Researcher: A helix on the target, a 2-iminobutanoate/2-iminopropanoate deaminase from Acidobacteriota, displays a hydrophobic valine among polar and charged neighbours. How does the nanobody meet it?

The target sequence is: MNLMKSARTKQSLVLAALITLSASATAFAQNKVIGFTKGTPLSEGYIAGNTLYIAGHIGTDAQGKVIGIDITQQTTNAIVAVKKVIEDAGFQDADIVSVTIYVTDLNDVPAMNAVYKKLIPDPKPARATVQVAGLIGGAKIEISAIAVKH

The starting nanobody, numbered sequentially rather than by an antibody scheme, is: QVQLQESGGGLVQPGGSLRLSCAASGFLSKFDLLNWVRQAPGEGREWVSSIYVSFDISYYADSVKGRFTIARDNVKNTLYLLMDSLKSDDTAVYYCARAAVISRGGRLIFASWGQGTQVTVSS

A model of the two together, with the target as the first chain:
């Protein structure tokens, strides 16, 4: 009588552990891709394990006519778009660990930094800032980032 | 679906003040950029000012810095433009517009426009 109760209890614990491990693996397999549309060349973000890779974002309007004229506006818009990917992925702004900034004119860096300091939380992530020959859509700035949970 | 409706336009003398309102119906995302854009007769649209809903960040065109103030009342879901020291060059139809991030490289698109309100500055 007691041996059969003990065996059933151990079997139940083993089954519960296997179910828990399977559920954990299933949860990690979900939410890999943020903002992918079939036929497009990129995802807005991509989760691999505890790491979120955030695509480069520019800050111009898609119609190219009204907003995002100067570096201050474009920097703000690009950072807000990065923050949207972070939220959609279930991450936090404080999870940002690496940022790459592409500009077409290094003379814009002081004005860009003024926006960046305001919008990116402390402690500031690691960062590269480079001048490039050109950016998509004639943008002044493009920002990519990597976030890590924990 | 966000709908926008401006009010508060009118005739004012140079040096005067005016407050424009933009009532928003529907849900505004915290990532939305709210804008004032103006168009003078026979001219293209000119950006005036912007505010992000959640970040308390506002921007002004150089032509209006120090004279105009953009503000939002989250309780009333209303965007304001307080215009001081008005000049004849400020005569235009003023539009409220919502720009949202699209999923193709993070660019903004104007997803909602108001009907416009006329501001006329003349002596």
């Amino acid at each position: 009588m007691n041996l059969m109760k003990s065996a059933r209890t151990k079997q139940s614990l083993v089954l519960a552990a296997l179910i828990t491990l399977s559920a954990s693996a299933t949860a990690f397999a979900q939410n890999k891709v943020i903002g992918f549309t079939k036929g497009t060349p990129l995802s807005e973000g991509y989760i691999a394990g505890n790491t979120l890779y955030i695509a480069g974002h520019i800050g111009t309007d898609a119609q190219g006519k009204v907003i995002g004229i100067d570096i201050t506006q474009q920097t703000t818009n690009a950072i807000v778009a990065v923050k949207k990917v972070i939220e959609d992925a279930g991450f936090q702004d404080a999870d940002i660990v690496s940022v790459t900034i592409y500009v077409t004119d290094l003379n814009d860096v002081p004005a860009m930094n003024a926006v960046y300091k305001k919008l990116i939380p402390d402690p500031k992530p690691a960062r590269a800032t480079v001048q490039v020959a050109g950016l998509i859509g004639g943008a002044k700035i493009e920002i990519s980032a990597i976030a890590v949970k924990h | 679906q966000v709908q926008l409706q401006e009010s508060g336009g009118g005739l004012v003398q140079p040096g005067g003040s005016l407050r424009l309102s933009c009532a928003a119906s529907g849900f505004l995302s915290k990532f939305d950029l709210l804008n004032w854009v103006r168009q003078a007769p026979g001219e293209g649209r000119e950006w005036v000012s912007s505010i992000y809903v959640s970040f308390d960040i506002s921007y002004y065109a150089d032509s209006v810095k120090g004279r105009f103030t953009i503000a939002r009342d989250n309780v009333k879901n209303t965007l304001y433009l307080l215009m001081d020291s008005l000049k004849s060059d400020d005569t235009a139809v003023y539009y409220c517009a919502r720009a949202a991030v699209i999923s193709r490289g993070g660019r903004l698109i104007f997803a909602s426009w108001g009907q416009g309100t006329q501001v006329t500055v003349s002596s």

Modeller: That valine is target Val80, and binder Phe31, Tyr52 and Phe55 gather around it. CDR3 reaches across to target Glu44 and the loop around Ala62. All structures and binding changes here are computed predictions, unconfirmed by measurement. Each candidate is built on and compared with the reference, the best design so far, and its swaps carry forward only if it replaces that reference.

Researcher: What happens with Tyr52Met in CDR2 and Leu108Lys in CDR3?

Modeller: Predicted binding is greatly reduced, with no reliable placement of the binder. Tyr52 hydrogen-bonds to target Asn77, and Leu108 lies against target Ile67 and Asn77. Methionine lacks the ring and hydroxyl, while lysine brings charge to a partly hydrophobic contact, so either could be responsible.

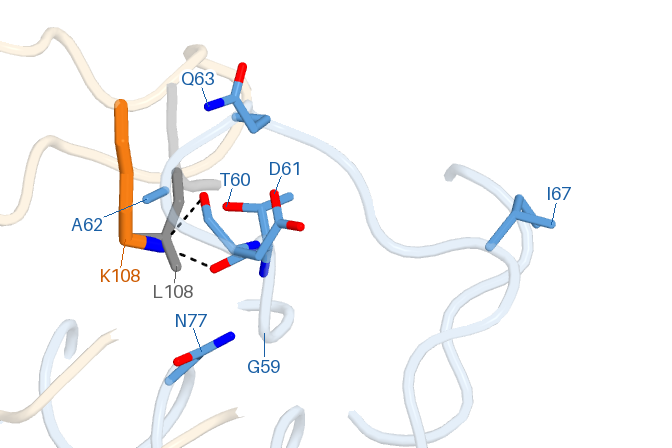
Leu108Lys is shown near target Ala62, Ile67 and Asn77, with the old side chain gray, the new one orange and target residues blue. Each close-up shows one of several predicted models, with close polar atoms joined by dashes; the text follows the consensus of the predictions, so the two can differ.

Researcher: And Gly106Ser with Arg107Leu, both in CDR3?

Modeller: This is expected to be a much weaker binder. Gly106 skims target His57 and Ile58, and Arg107 rests against target Ile58 and Ala62. The new arrangement is uncertain, but the loop may need glycine's flexibility.

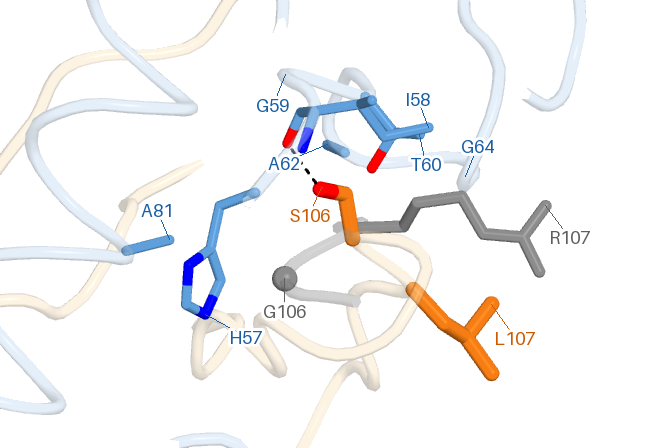
Arg107Leu and Gly106Ser are shown with target His57, Ile58 and Ala62.

Researcher: What about Tyr52Trp with Phe110Leu in CDR3?

Modeller: Predicted affinity decreases. Tryptophan still covers target Thr76, Asn77 and Val80 but loses the hydrogen bond to Asn77. The smaller Leu110 meets target Ala62, giving up the ring's contacts with Asp61, Val66 and Ile67. Either loss could matter.

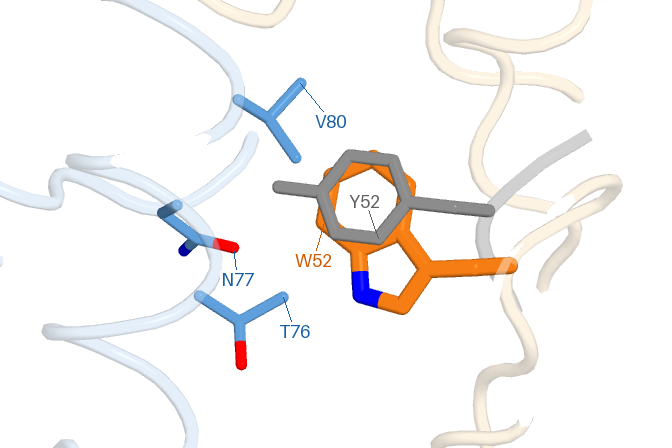
Tyr52Trp is shown beside target Thr76, Asn77 and Val80.

Researcher: How do Val101Trp and Ser103His fare in CDR3?

Modeller: They are predicted to diminish binding sharply, and no dependable complex emerges. Val101 sits against target Ala81 and Lys84, and Ser103 against target Glu44. Both replacements are larger, so crowding is plausible.

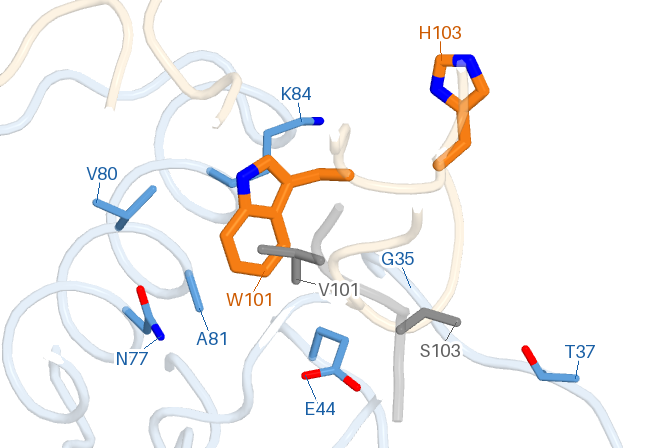
Val101Trp and Ser103His appear with target Glu44, Ala81 and Lys84.

Researcher: Suppose Tyr52Trp and Val53Pro in CDR2 join Gly105Tyr in CDR3?

Modeller: Predicted binding is weaker. Trp52 keeps the hydrogen bond to target Asn77, and position 53 has no lasting contact either way. Position 105 trades a backbone hydrogen bond with target Ile58 for one with Glu44, while framework Trp47 leaves target Val66 and Ile67, suggesting an unfavorable shift of the binder.

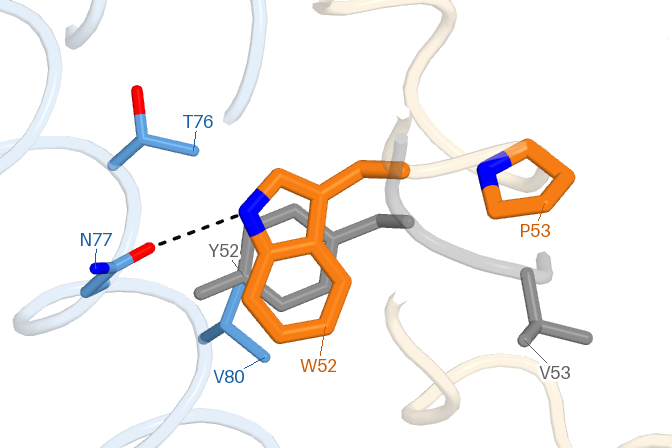
Tyr52Trp and Val53Pro appear with target Thr76, Asn77 and Val80.

Researcher: What about Val101Ile, Ile109Arg and Phe110Tyr in CDR3?

Modeller: Predicted binding is improved, and this becomes the reference. Ile101 keeps target Ala81 and Lys84 and, with its extra carbon, reaches Val80. Tyr110 lies against target Ala62 and Gln63, pairing its backbone with Ala62, while position 109 stays peripheral. These gains may outweigh binder Trp47 leaving target Val66 and Ile67, though no swap is isolated.

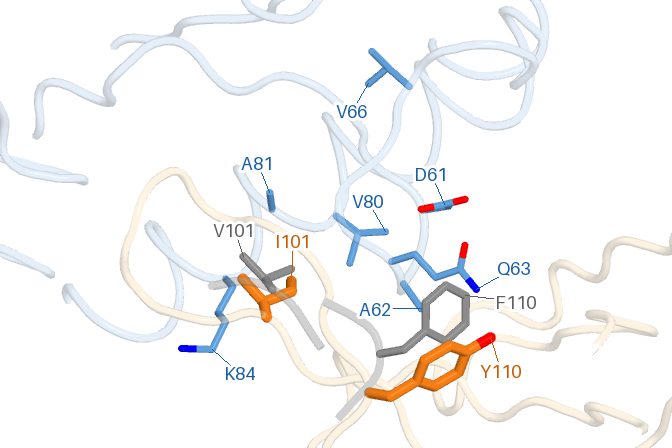
Phe110Tyr and Val101Ile are shown with target Ala62, Gln63, Val80 and Lys84.

Researcher: And Phe55Asp in CDR2 with Arg109Tyr?

Modeller: Predicted affinity decreases steeply, leaving the binding geometry unresolved. Phe55 covers target Val80, Lys83 and Leu119, whereas Arg109 only brushes the target's Ala62 loop. A carboxylate on that largely greasy patch seems the likelier problem.

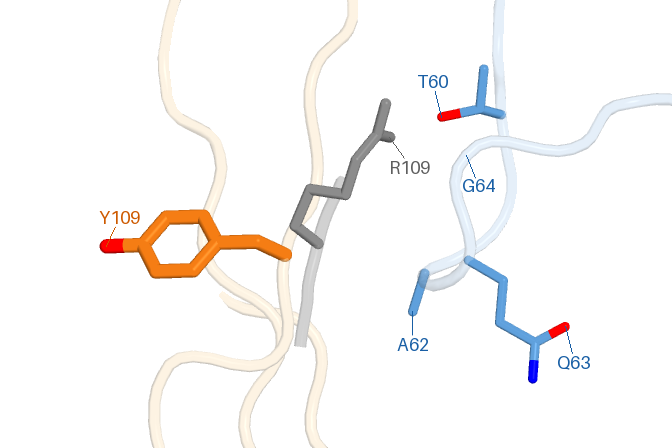
Arg109Tyr, with the variant laid onto the earlier design's pose, is shown near target Ala62 and Gln63.

Researcher: What do Ile102Gly, Arg104Phe and Arg109Thr do in CDR3?

Modeller: Predicted binding is reduced. Arg104 only grazes the target, whereas Phe104 meets target Ile34, Gly35 and Asp88. Gly102 and Thr109 make only faint contact. Binder Gly105 loses its backbone hydrogen bond to target Glu44, and Arg107 leaves target Thr60, perhaps outweighing the ring's gains.

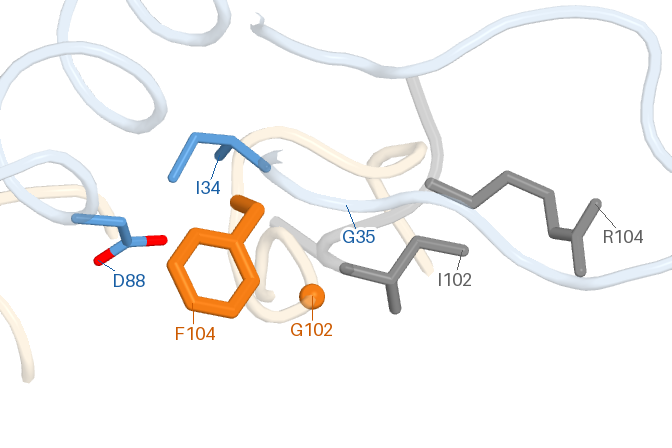
Arg104Phe and Ile102Gly, with the old binder laid onto the new pose, appear near target Ile34, Gly35 and Asp88.

Researcher: How about Ile101Pro with Gly105Asn?

Modeller: Predicted binding is far weaker, without a trustworthy pose. In the reference, Ile101 contacts the target's Val80 helix and Gly105 hydrogen-bonds to target Glu44. Proline's constrained backbone may distort CDR3, though the effects aren't separated.

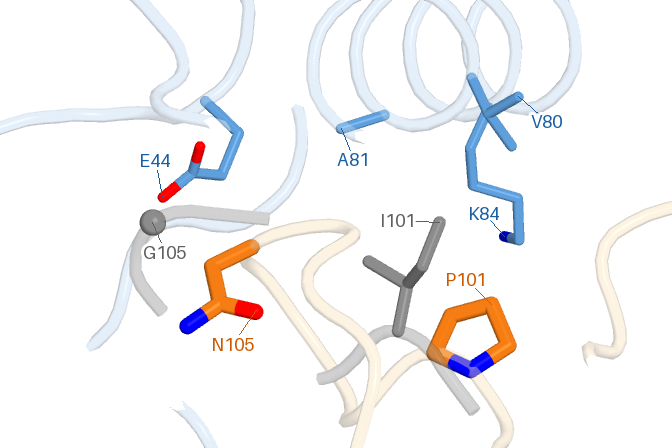
Ile101Pro and Gly105Asn are shown with target Glu44, Val80 and Lys84.

Researcher: And Tyr52Trp with Arg109Gly?

Modeller: This candidate is expected to be a much weaker binder. Trp52 stays on the helix without hydrogen-bonding to target Asn77, and Tyr110 loses its backbone pairing with target Ala62. Position 109 hardly touches the target either way, but glycine there might loosen the loop.

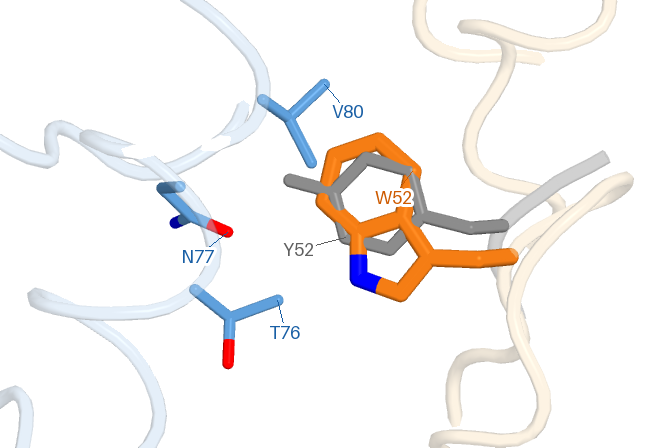
Tyr52Trp appears against target Thr76, Asn77 and Val80.

Researcher: What follows from Ile57Glu in CDR2 and Tyr110Asn?

Modeller: They are predicted to diminish binding greatly, and the binder cannot be placed reliably. Ile57 touches target Thr76 and Leu119, and Tyr110 lies along target Ala62 and Gln63. Putting charge beside leucine and removing a broad ring could both be costly.

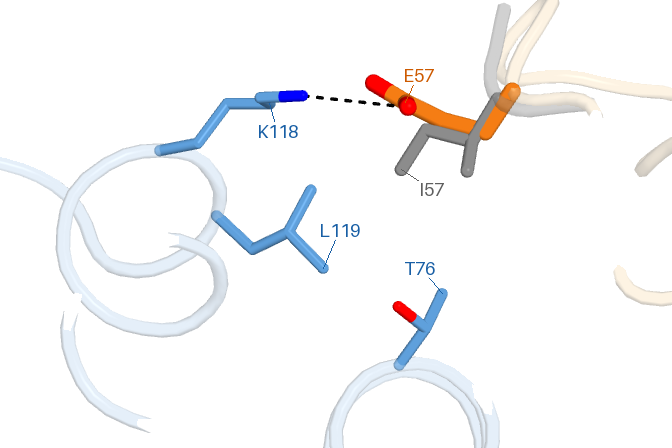
Ile57Glu is shown with target Thr76, Lys118 and Leu119.

Researcher: What about Ile57Val, Ser103Arg and Arg109Pro?

Modeller: Predicted affinity decreases sharply. Arg103 gains a hydrogen bond to target Thr37 and Pro109 meets target Gln63, but the shorter Val57 loses target Leu119. Binder Arg107 and Leu108 also lose target Thr60 and Asp61, respectively, so the new contacts may come at the expense of the loop's fit.

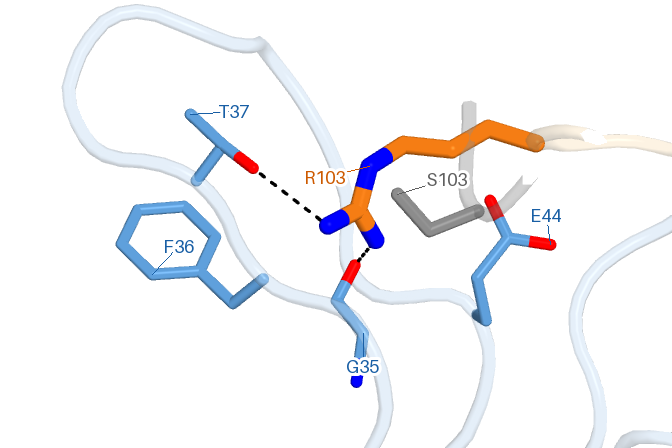
Ser103Arg is shown near target Thr37 and Glu44.

Researcher: And Tyr52Trp with just Val53Pro?

Modeller: The pair is predicted to boost binding and joins the reference. Trp52 retains target Val80 and the hydrogen bond to Asn77, Ile57 gains target Lys118, and Tyr59 gains a hydrogen bond to target Asn77. Pro53 makes no steady contact but may position the indole, since Trp52 bonds to Asn77 only in the candidates carrying this proline. The pair's earlier setback involves Gly105Tyr and a different reference.

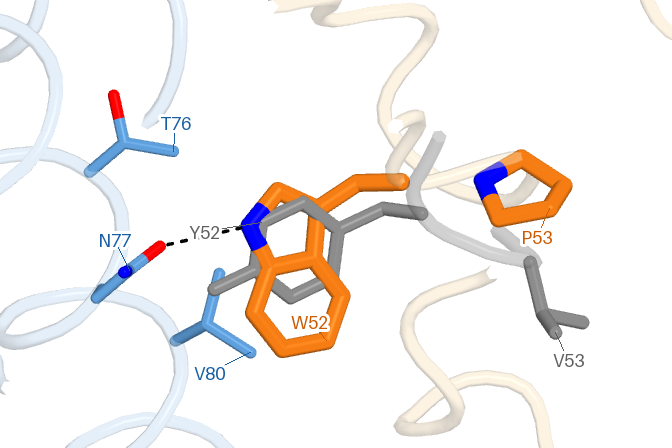
Tyr52Trp and Val53Pro are shown beside target Thr76, Asn77 and Val80.

Researcher: How do Ile102Asn and Gly105Asn fare?

Modeller: Predicted affinity increases, making this the reference. Position 102 remains without steady contact, and Asn105 gives up the backbone hydrogen bond to target Glu44. Binder Ser103, however, now hydrogen-bonds to target Lys84 and Asp88, while Leu108 releases target Thr60, Asp61 and Asn77. The benefit may be indirect, through CDR3 settling toward the helix.

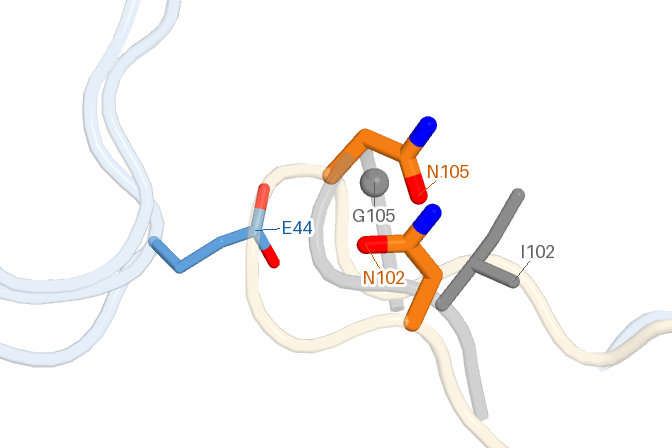
Gly105Asn and Ile102Asn, with the old binder laid onto the new pose, appear with target Glu44.

Researcher: What about Arg104Tyr with Leu108Ile?

Modeller: Predicted binding is weaker. Tyr104 rests on target Gly35 and Phe36, which arginine only brushes, and Ile108 keeps target Ala62 while adding Asn77. Binder Ser103 loses its hydrogen bond to target Asp88, which may matter more than the added packing.

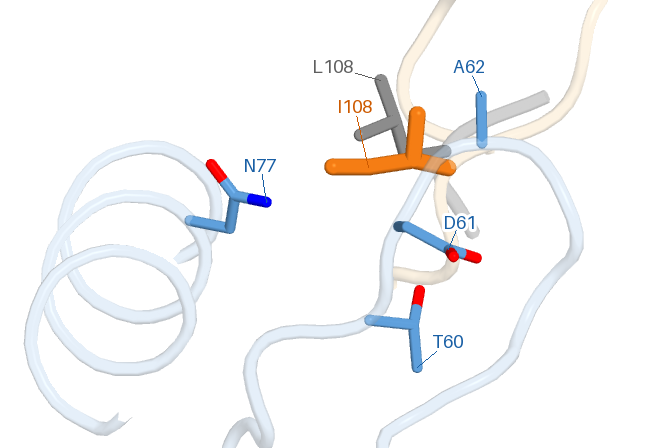
Leu108Ile is shown with target Ala62 and Asn77.

Researcher: And Trp52Tyr with Ile101Glu?

Modeller: Predicted binding is greatly reduced, with no credible arrangement of the complex. Both reference residues contact target Val80, and Ile101 also meets target Lys84. Tyrosine fits position 52 in earlier designs, so I suspect the charge beside Val80, despite the nearby lysine.

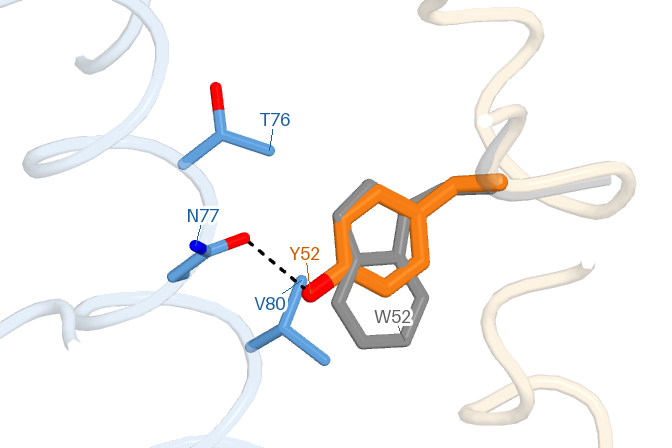
Trp52Tyr appears beside target Thr76, Asn77 and Val80.

Researcher: What happens with Phe55Val and Arg104Trp?

Modeller: Predicted affinity decreases greatly. Val55 still touches target Val80, Lys83 and Leu119, and position 104 remains marginal. Yet hydrogen bonds disappear between binder Asp56 and target Lys118, and between Ser103 and target Lys84 and Asp88. Valine may fill the patch poorly, or tryptophan may disturb CDR3.

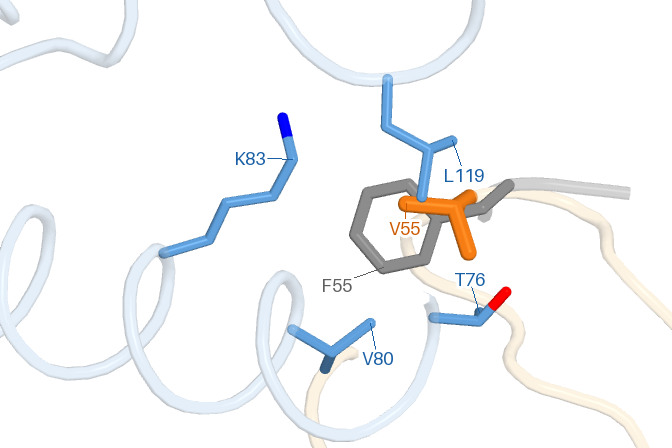
Phe55Val is shown with target Val80, Lys83 and Leu119.

Researcher: How about Phe31Trp in CDR1 with Ser103His?

Modeller: Predicted binding is much weaker. Trp31 keeps target Lys83, Lys84 and Glu87, adding Val80 and a hydrogen bond to Glu87. His103, though, loses serine's hydrogen bonds to target Lys84 and Asp88. That loss is a plausible cause, but tryptophan isn't cleared.

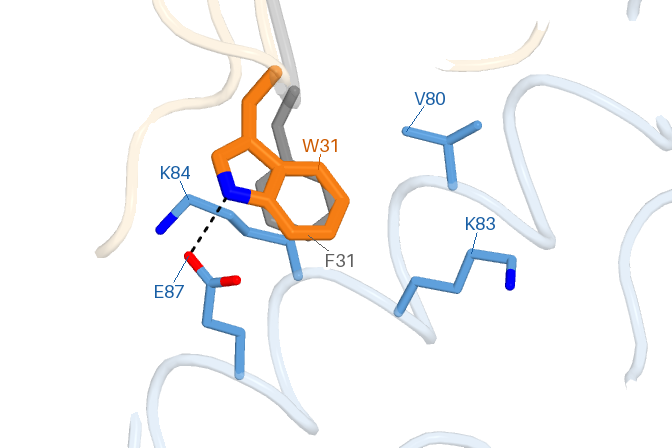
Phe31Trp appears with target Val80, Lys83, Lys84 and Glu87.

Researcher: Which design is best overall?

Modeller: The one carrying Tyr52Trp, Val53Pro, Val101Ile, Ile102Asn, Gly105Asn, Ile109Arg and Phe110Tyr. Its predicted binding is far stronger than the starting nanobody's, and its interface is modelled with confidence.

Its sequence is: QVQLQESGGGLVQPGGSLRLSCAASGFLSKFDLLNWVRQAPGEGREWVSSIWPSFDISYYADSVKGRFTIARDNVKNTLYLLMDSLKSDDTAVYYCARAAINSRNGRLRYASWGQGTQVTVSS

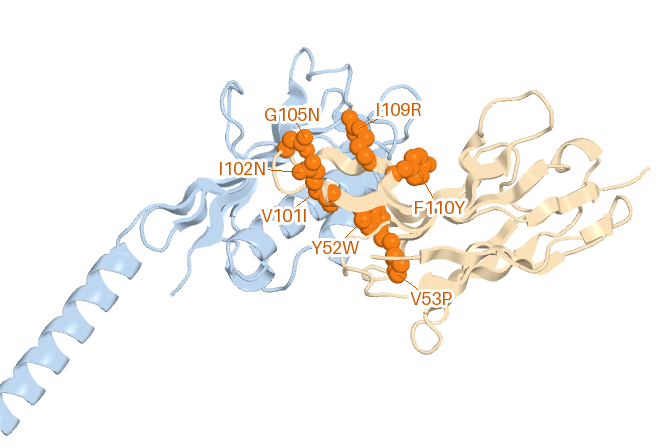
The whole final complex is shown with the target pale blue, the binder pale orange and side chains that differ from the start as orange spheres.

Researcher: So what does this target want from a binder?

Modeller: The predictions favor hydrophobic cover over the target's Val80 helix and neighbouring Leu119, supplied by aromatic rings at binder positions 31, 52 and 55 and isoleucines at 57 and 101. Polar contacts surround that core. Trp52, accompanied by Pro53, hydrogen-bonds to target Asn77, Tyr59 to target Thr76, and the small Ser103 to target Lys84 and Asp88. Binder Asp56 has a backbone hydrogen bond with target Lys118, and Lys30 forms a salt bridge with target Glu87. Binder Leu108 and Tyr110 hold the target's Ala62 loop.

The predictions disfavor charge at binder positions 55, 57, 101 and 108, smaller side chains at 55, 57 and 110, tryptophan or proline at 101, bulk at 103 and aromatics at 104. Because the swaps come in groups, these preferences are inferences. Added contacts often accompany weaker predicted binding, so judge each swap by what the rest of the interface keeps as well.